Sequence changes in a nanobody against a GIY-YIG domain-containing protein

The target was a GIY-YIG domain-containing protein from Desulfovibrionaceae, and the binder was a nanobody of 119 residues; both are numbered sequentially along the chains shown.

Target sequence: MSITIAGYPAEGPYTSTDDLEDRSGVYTILTRKDATEKWTVLDVGESKGLKSRVETHDRAGCWSRHSRGILGCAPHYTPNKQQAGRKEIEQAIRAKYNPACGER

Starting nanobody sequence: QVQLQESGGGLVQSGGSLRLSCAASRNISRPLVVGWYRQAPGNQRELVASILSSGSTEYVDSVKGRFTISRDIAENTVYLQMNSLNPEDTAVYYCKGLFLDSGDLVVYWGKGTQVTVSS

Computed backbone of the complex, before any changes:
């Protein structure tokens, strides 16, 4: 399954971290009440090891507080980008959605 | 359905102590975060304290120094030790957490336990 987030192709959103790969990328955290509702962007970040980052994330408290019932993760993998390139993508997503979690 | 189960609520005099417990109806491996929330009549539910899987904790200012959130990994149970209680602490207390349940990111919550602090 694929979606587009701020013009970037992403997978999911996945509700299981078993569907995430521990690769370089930008992850978007999303929430909705149920399958009939559109996803709302809660958070975005970048990591060299995306799955590991999501599974141990220090902002999980914010995700739990702002969850509408269902949480999902949409990875955009970046096999050839360094942190600066991933941060550019992260910032573009933050600028478009102004998510409730994470600092600007 | 997995349900978080709160216990330890009740009636206590001002200045007293209570210890709340939160456990899942079945053994779930590890939470990413578990939090205690409270709701007094006429108010919105507010975060009281939370504990991340790392052990890092957060408290609302009004309970700092009086309440302690902790986790017993072996019992898979989260506790809220509430000391120096005052009538403003009266509320229904809810346990809510974000878990990896067989890989799924799932929020579980309880039905709440009443805490009443008399003057």
């Amino acid at each position: 399954m694929s979606i587009t987030i701020a013009g970037y192709p992403a997978e999911g959103p996945y509700t299981s971290t078993d569907d995430l790969e521990d690769r370089s990328g930008v992850y978007t955290i999303l929430t909705r009440k149920d399958a009939t509702e559109k996803w709302t962007v809660l958070d975005v970040g970048e990591s060299k090891g995306l799955k590991s980052r999501v599974e141990t994330h220090d902002r999980a408290g914010c995700w739990s507080r702002h969850s509408r019932g269902i949480l999902g993760c949409a990875p955009h993998y970046t096999p050839n980008k360094q942190q600066a390139g991933r941060k550019e993508i992260e910032q573009a997503i933050r600028a478009k959605y102004n998510p409730a979690c994470g600092e600007r | 359905q997995v349900q978080l189960q709160e216990s330890g609520g009740g009636l206590v005099q001002s200045g007293g102590s209570l210890r709340l417990s939160c456990a899942a109806s079945r053994n779930i491996s590890r939470p990413l975060v578990v939090g205690w929330y409270r709701q007094a009549p006429g108010n919105q539910r507010e975060l009281v304290a939370s504990i991340l899987s790392s052990g890092s904790t957060e408290y609302v200012d009004s309970v700092k120094g009086r309440f302690t959130i902790s986790r017993d990994i072996a019992e898979n149970t989260v506790y809220l030790q509430m000391n120096s209680l005052n009538p403003e602490d009266t509320a229904v207390y809810y346990c809510k957490g974000l878990f990896l349940d067989s890989g799924d990111l799932v929020v579980y919550w309880g039905k709440g336990t009443q805490v009443t602090v008399s003057s």

Every structure and every effect described here was computed with a structure prediction model, and none was measured in the laboratory.

The first variant carried R30L + L52Q, and it was computed to be unfavorable, so the starting sequence remained the working design. Leu52, in CDR2 of the binder, had packed against Asp58 in a target loop, while Arg30 in CDR1 made only slight contact with Glu55 and Thr56. Neither new residue was placed reliably in the variant's model. Exchanging leucine for a polar amide probably cost some packing, but losing the positive charge of Arg30 near Glu55 may also have mattered, and the pair cannot be separated.

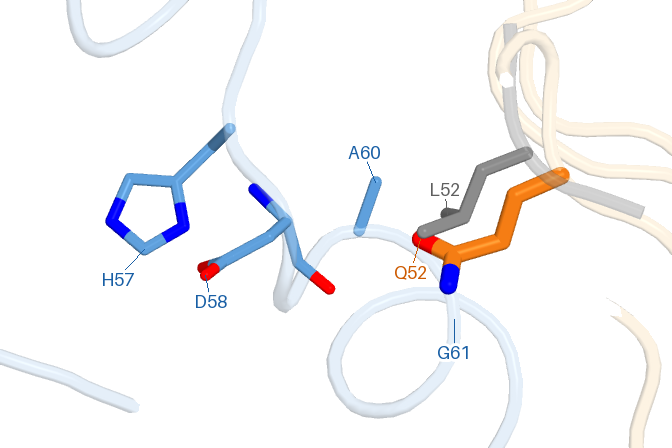
Close-up of L52Q with target residues His57, Asp58, Ala60 and Gly61; the old side chain is gray, the new one orange and the target's residues blue. Each close-up shows one of several predicted models, with close polar atoms joined by dashes; the description keeps to bonds found in a majority of the models.

V33H + G103V came next. Predicted binding was reduced, and the working design did not change. Val33 in CDR1 had packed on Ala60 and Gly61, two small residues in a target helix. Gly103 in CDR3 had used its backbone to hydrogen-bond with Ser16 and Thr17. The model gave no dependable position for either replacement. A likely reason is size, since both new side chains are bulkier than the ones they replaced, though the blame cannot be divided between them.

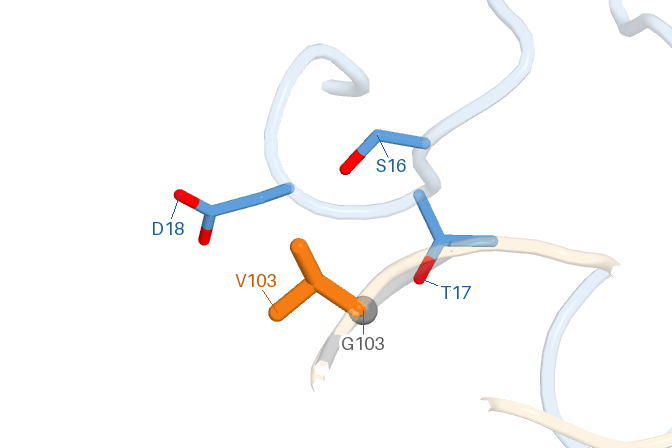
Close-up of G103V with target residues Ser16, Thr17 and Asp18.

Three CDR3 swaps were then combined, L98I + L100M + L105E, and the set was disfavored by the calculation and not kept. In the working design Leu98 packed on Ala60, Trp63 and Leu71 of the target, Leu100 on Thr17 and Glu55, and Leu105 on Thr17, with a further backbone-to-backbone hydrogen bond between Leu105 and Thr15. None of these contacts could be read with confidence in the variant. L105E was the most drastic change, putting a charge where a hydrocarbon side chain had packed, but the result belongs to all three swaps together.

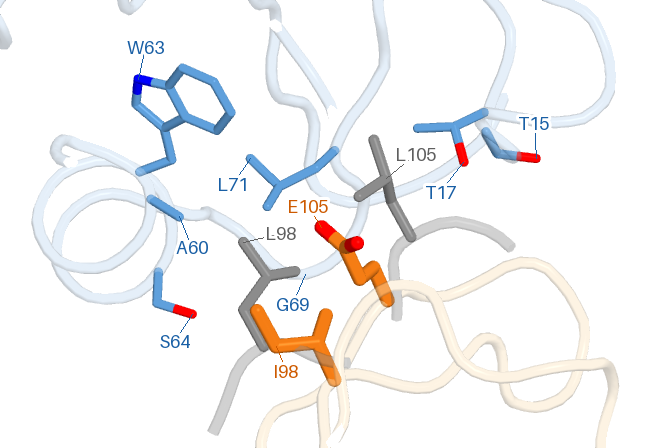
Close-up of L98I and L105E with target residues Thr15, Thr17, Ala60, Trp63, Ser64, Gly69 and Leu71.

The variant I28N + D104Q is expected to help, and it became the working design. Residue 28, in CDR1, had no steady contact with the target before or after the swap. At position 104, in CDR3, Asp104 had only grazed Thr15 and Ser16, whereas Gln104 formed a hydrogen bond to Thr15 and packed on Ser16. The longer side chain presumably reaches this loop better. The contacts therefore point to D104Q, although I28N was never tested apart from it.

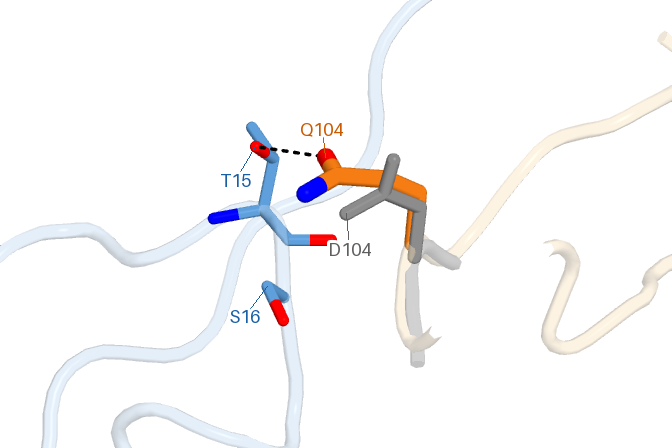
Close-up of D104Q with target residues Thr15 and Ser16.

With Gln104 now in place, K96D + L98K + Q104H was tried. Predicted binding was reduced by a large margin, and the variant was dropped. The side chain of Lys96 had hydrogen-bonded to the backbone of Ser64 in the target helix, Leu98 had packed on Ala60, Trp63 and Leu71, and Gln104 had held Thr15 and Ser16. All three positions became uncertain. Placing a charged lysine among the nonpolar neighbors of residue 98 is a plausible cause of harm, but K96D also reversed a charge, and no single swap can be held responsible.

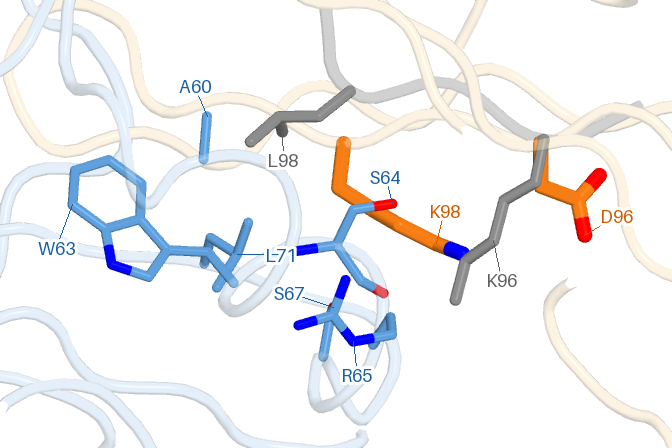
Close-up of L98K and K96D, with the variant laid onto the earlier design's pose and target residues Ala60, Trp63, Ser64, Arg65, Ser67 and Leu71 drawn.

L52I + K96R + G103T was likewise computed to be strongly unfavorable, leaving the working design as it was. These swaps were milder on paper: isoleucine is as nonpolar as leucine, and arginine keeps the positive charge of lysine. Even so, the packing on Asp58, the hydrogen bond to the Ser64 backbone and the Gly103 backbone bonds to Ser16 and Thr17 were no longer modelled reliably. The added side chain at 103 may have crowded the backbone pairing, but this combination does not isolate it.

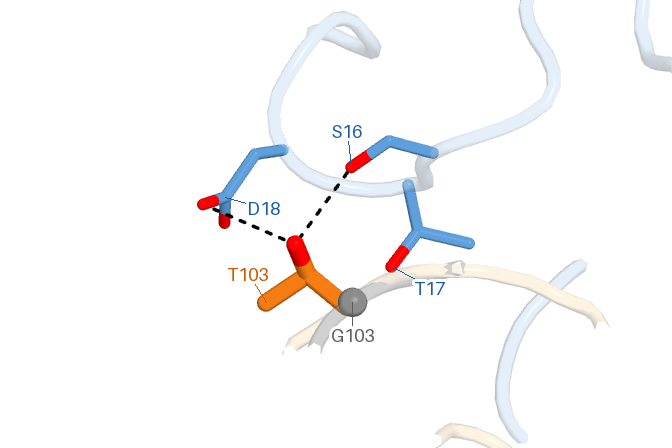
Close-up of G103T with target residues Ser16, Thr17 and Asp18.

In the variant G97T + V107Q, two further CDR3 positions changed, and the pair is expected to hurt badly; it was not carried forward. Gly97 had no steady contact with the target, and Val107 touched Ser64, Ser67 and Leu71 only lightly. Neither residue was confidently placed afterwards. A polar amide near Leu71 may be less suitable than a hydrocarbon side chain, yet such light contacts hardly account for so large a drop.

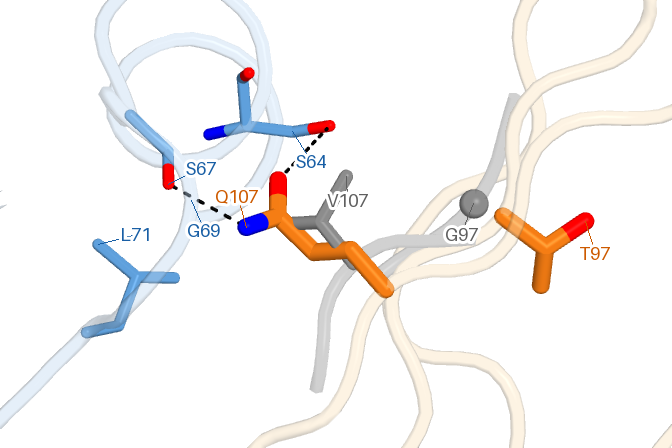
Close-up of V107Q and G97T with target residues Ser64, Ser67, Gly69 and Leu71.

L105V was tested alone. It was heavily disfavored by the calculation, and Leu105 stayed. This residue had packed on Thr17 and paired through its backbone with Thr15, and neither contact survived with any certainty. Because valine is also nonpolar, the inference is that its shorter side chain fills the space less well.

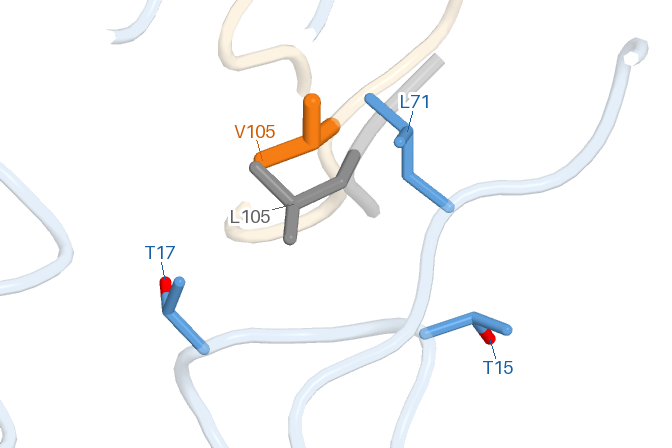
Close-up of L105V with target residues Thr15, Thr17 and Leu71.

For L52F, also a single swap, predicted binding was reduced, and the working design was retained. Phe52 still packed on Asp58 of the target, as Leu52 had. What disappeared was a contact elsewhere in CDR2, the salt bridge between the binder's Glu58 and the target's Arg65. The bulkier aromatic ring may have disturbed its surroundings, so keeping the local contact was not enough.

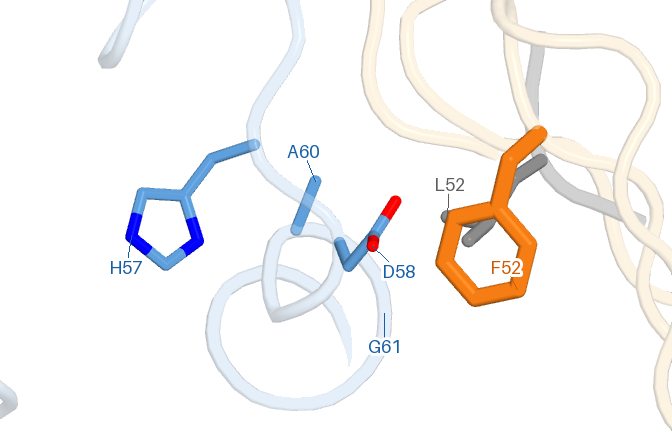
Close-up of L52F with target residues His57, Asp58, Ala60 and Gly61.

The next variant, L105G, is expected to hurt a great deal and was rejected. Glycine removed the whole side chain that had packed on Thr17, and the backbone pairing with Thr15 was no longer predicted with confidence either. Taken with L105V, this suggests that a nonpolar side chain of leucine's size matters here.

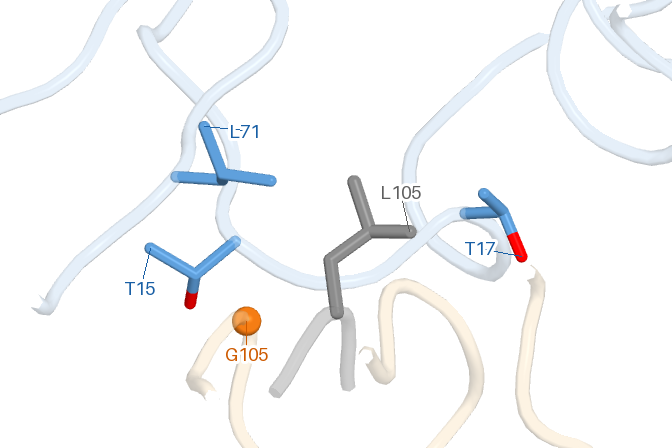
Close-up of L105G with target residues Thr15, Thr17 and Leu71.

L52S, again made by itself, was computed to be markedly unfavorable, and Leu52 was kept. Serine is small and polar, so it probably could not replace the packing of leucine on Asp58; its position in the model was unreliable.

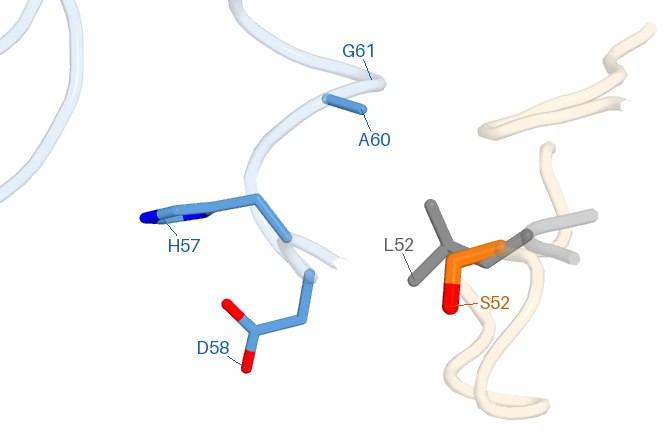
Close-up of L52S with target residues His57, Asp58, Ala60 and Gly61.

Another CDR3 set followed, L98W + L100N + G103N. Predicted binding fell sharply, and none of the three was adopted. The contacts of Leu98 with Ala60, Trp63 and Leu71, of Leu100 with Thr17 and Glu55, and of the Gly103 backbone with Ser16 and Thr17 all became uncertain. Tryptophan is nonpolar enough for its neighbors but much larger than leucine, while L100N traded a hydrocarbon for an amide. Either could have contributed, as could the new side chain at 103.

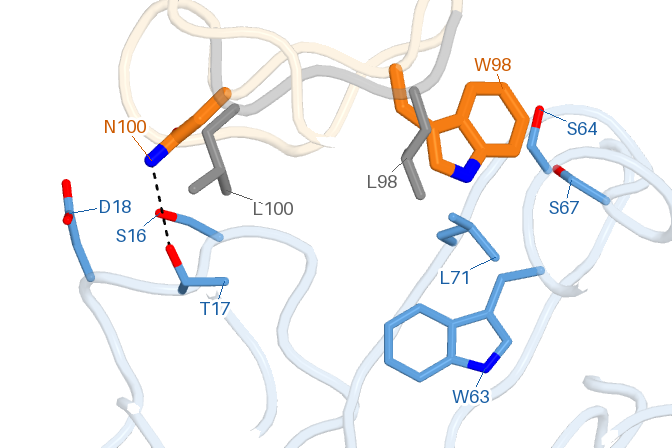
Close-up of L98W and L100N with target residues Ser16, Thr17, Asp18, Trp63, Ser64, Ser67 and Leu71.

V107I, a single swap, was favored by the calculation and was carried forward into the working design. Ile107 made the same light contacts as Val107, with Ser64, Ser67 and Leu71. Its slightly larger nonpolar side chain may cover Leu71 a little better, but the listed contacts do not themselves show the gain.

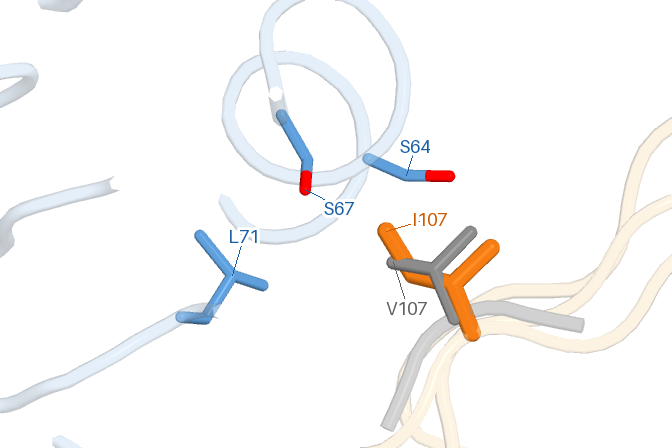
Close-up of V107I with target residues Ser64, Ser67 and Leu71.

L100T followed, alone, and was computed to be unfavorable; the working design kept Leu100. Leucine had packed on Thr17 and Glu55, whereas Thr100 only grazed Thr17 and lost Glu55 altogether. The smaller, more polar side chain probably offers too little surface for packing.

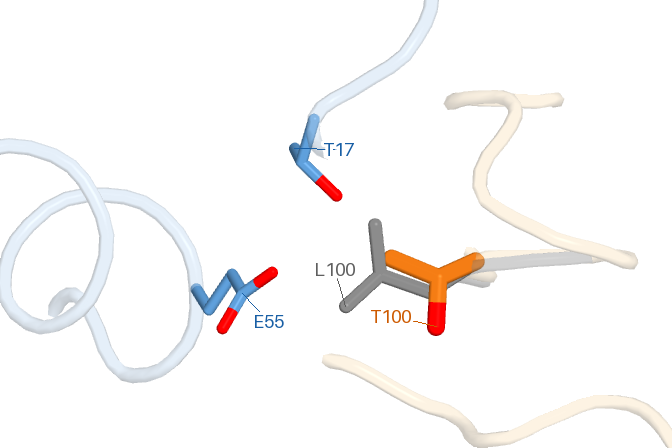
Close-up of L100T with target residues Thr17 and Glu55.

V33N + L98N changed CDR1 and CDR3 together, and the calculation disfavored the pair strongly, so it was discarded. Val33 had packed on Ala60 and Gly61, and Leu98 on Trp63 and Leu71. Both asparagines were placed without confidence. Polar amides are likely poor substitutes in such largely nonpolar surroundings, though the share of each swap is unknown.

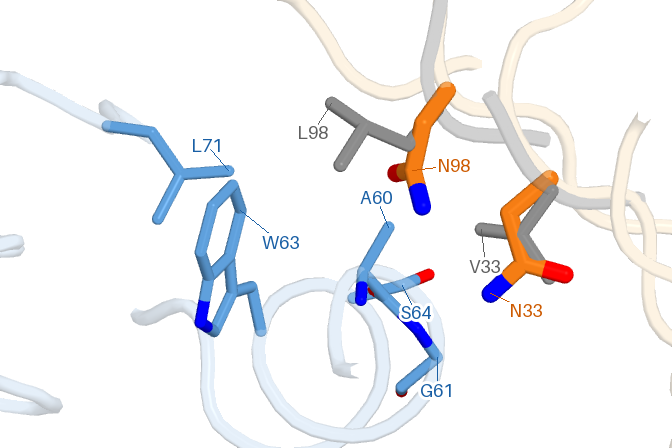
Close-up of V33N and L98N, with the variant laid onto the earlier design's pose and target residues Ala60, Gly61, Trp63, Ser64 and Leu71 drawn.

The variant E58D + Q104E + V106A is expected to help, and it replaced the working design. Glu104 kept the hydrogen bond to Thr15 and the packing on Ser16 that Gln104 had made. Asp58 of the binder, one carbon shorter than Glu58, only brushed Arg65 where there had been a salt bridge, and residue 106 had no steady target contact either way. The contacts thus do not explain the improvement, and none of the three swaps can claim it.

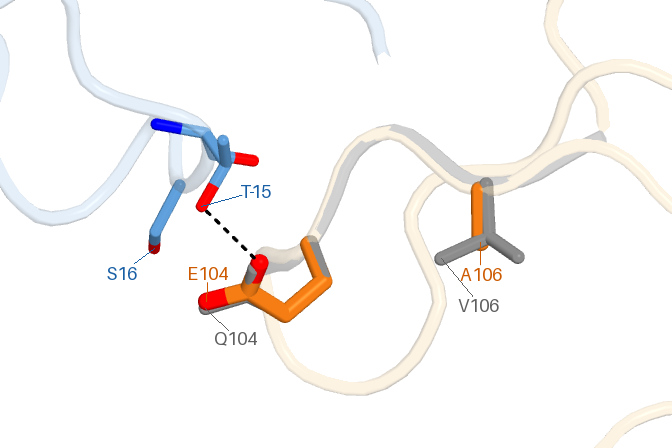
Close-up of Q104E and V106A with target residues Thr15 and Ser16.

This last variant was the best design overall, and its predicted binding was far better than that of the starting nanobody. It differed from the start by I28N, E58D, D104E, V106A and V107I.

Final nanobody sequence: QVQLQESGGGLVQSGGSLRLSCAASRNNSRPLVVGWYRQAPGNQRELVASILSSGSTDYVDSVKGRFTISRDIAENTVYLQMNSLNPEDTAVYYCKGLFLDSGELAIYWGKGTQVTVSS

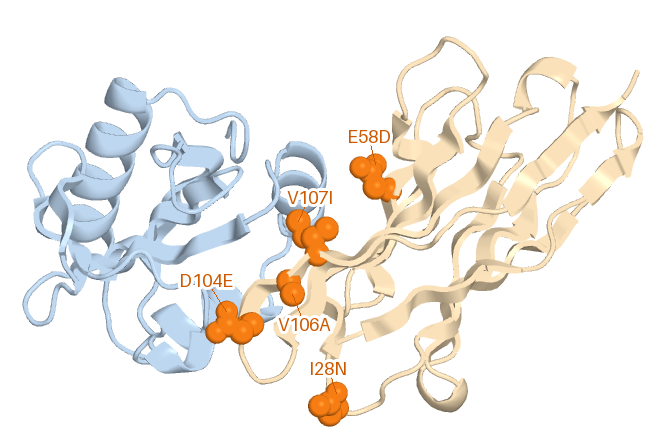
The whole final complex, with the target pale blue, the binder pale orange and the side chains that differ from the start shown as orange spheres.

Taken together, the predictions favor a binder that meets this target mainly through CDR3, with support from CDR1 and CDR2. The clearest evidence comes from single swaps. Position 105 favors leucine, against Thr17, over valine or glycine; position 52 favors leucine, against Asp58, over serine or phenylalanine; and position 100 favors leucine, against Thr17 and Glu55, over threonine. Position 107 favors a nonpolar side chain, with isoleucine ahead of valine. At position 104, a side chain longer than aspartate, either glutamine or glutamate, appears to suit Thr15 and Ser16, although both arrived with other swaps. Evidence is weaker where changes were only ever combined: a nonpolar residue at 98 beside Trp63 and Leu71, a small nonpolar one at 33 against Ala60 and Gly61, lysine at 96 for the Ser64 backbone, and glycine at 103 for backbone bonding to Ser16 and Thr17. Every variant that altered one of these four fared worse, so the predictions favor leaving them alone. What they advise against is polar or shortened side chains at the leucine positions, and added bulk at 52. The salt bridge from position 58 to Arg65 seems dispensable, since the best design lacks it.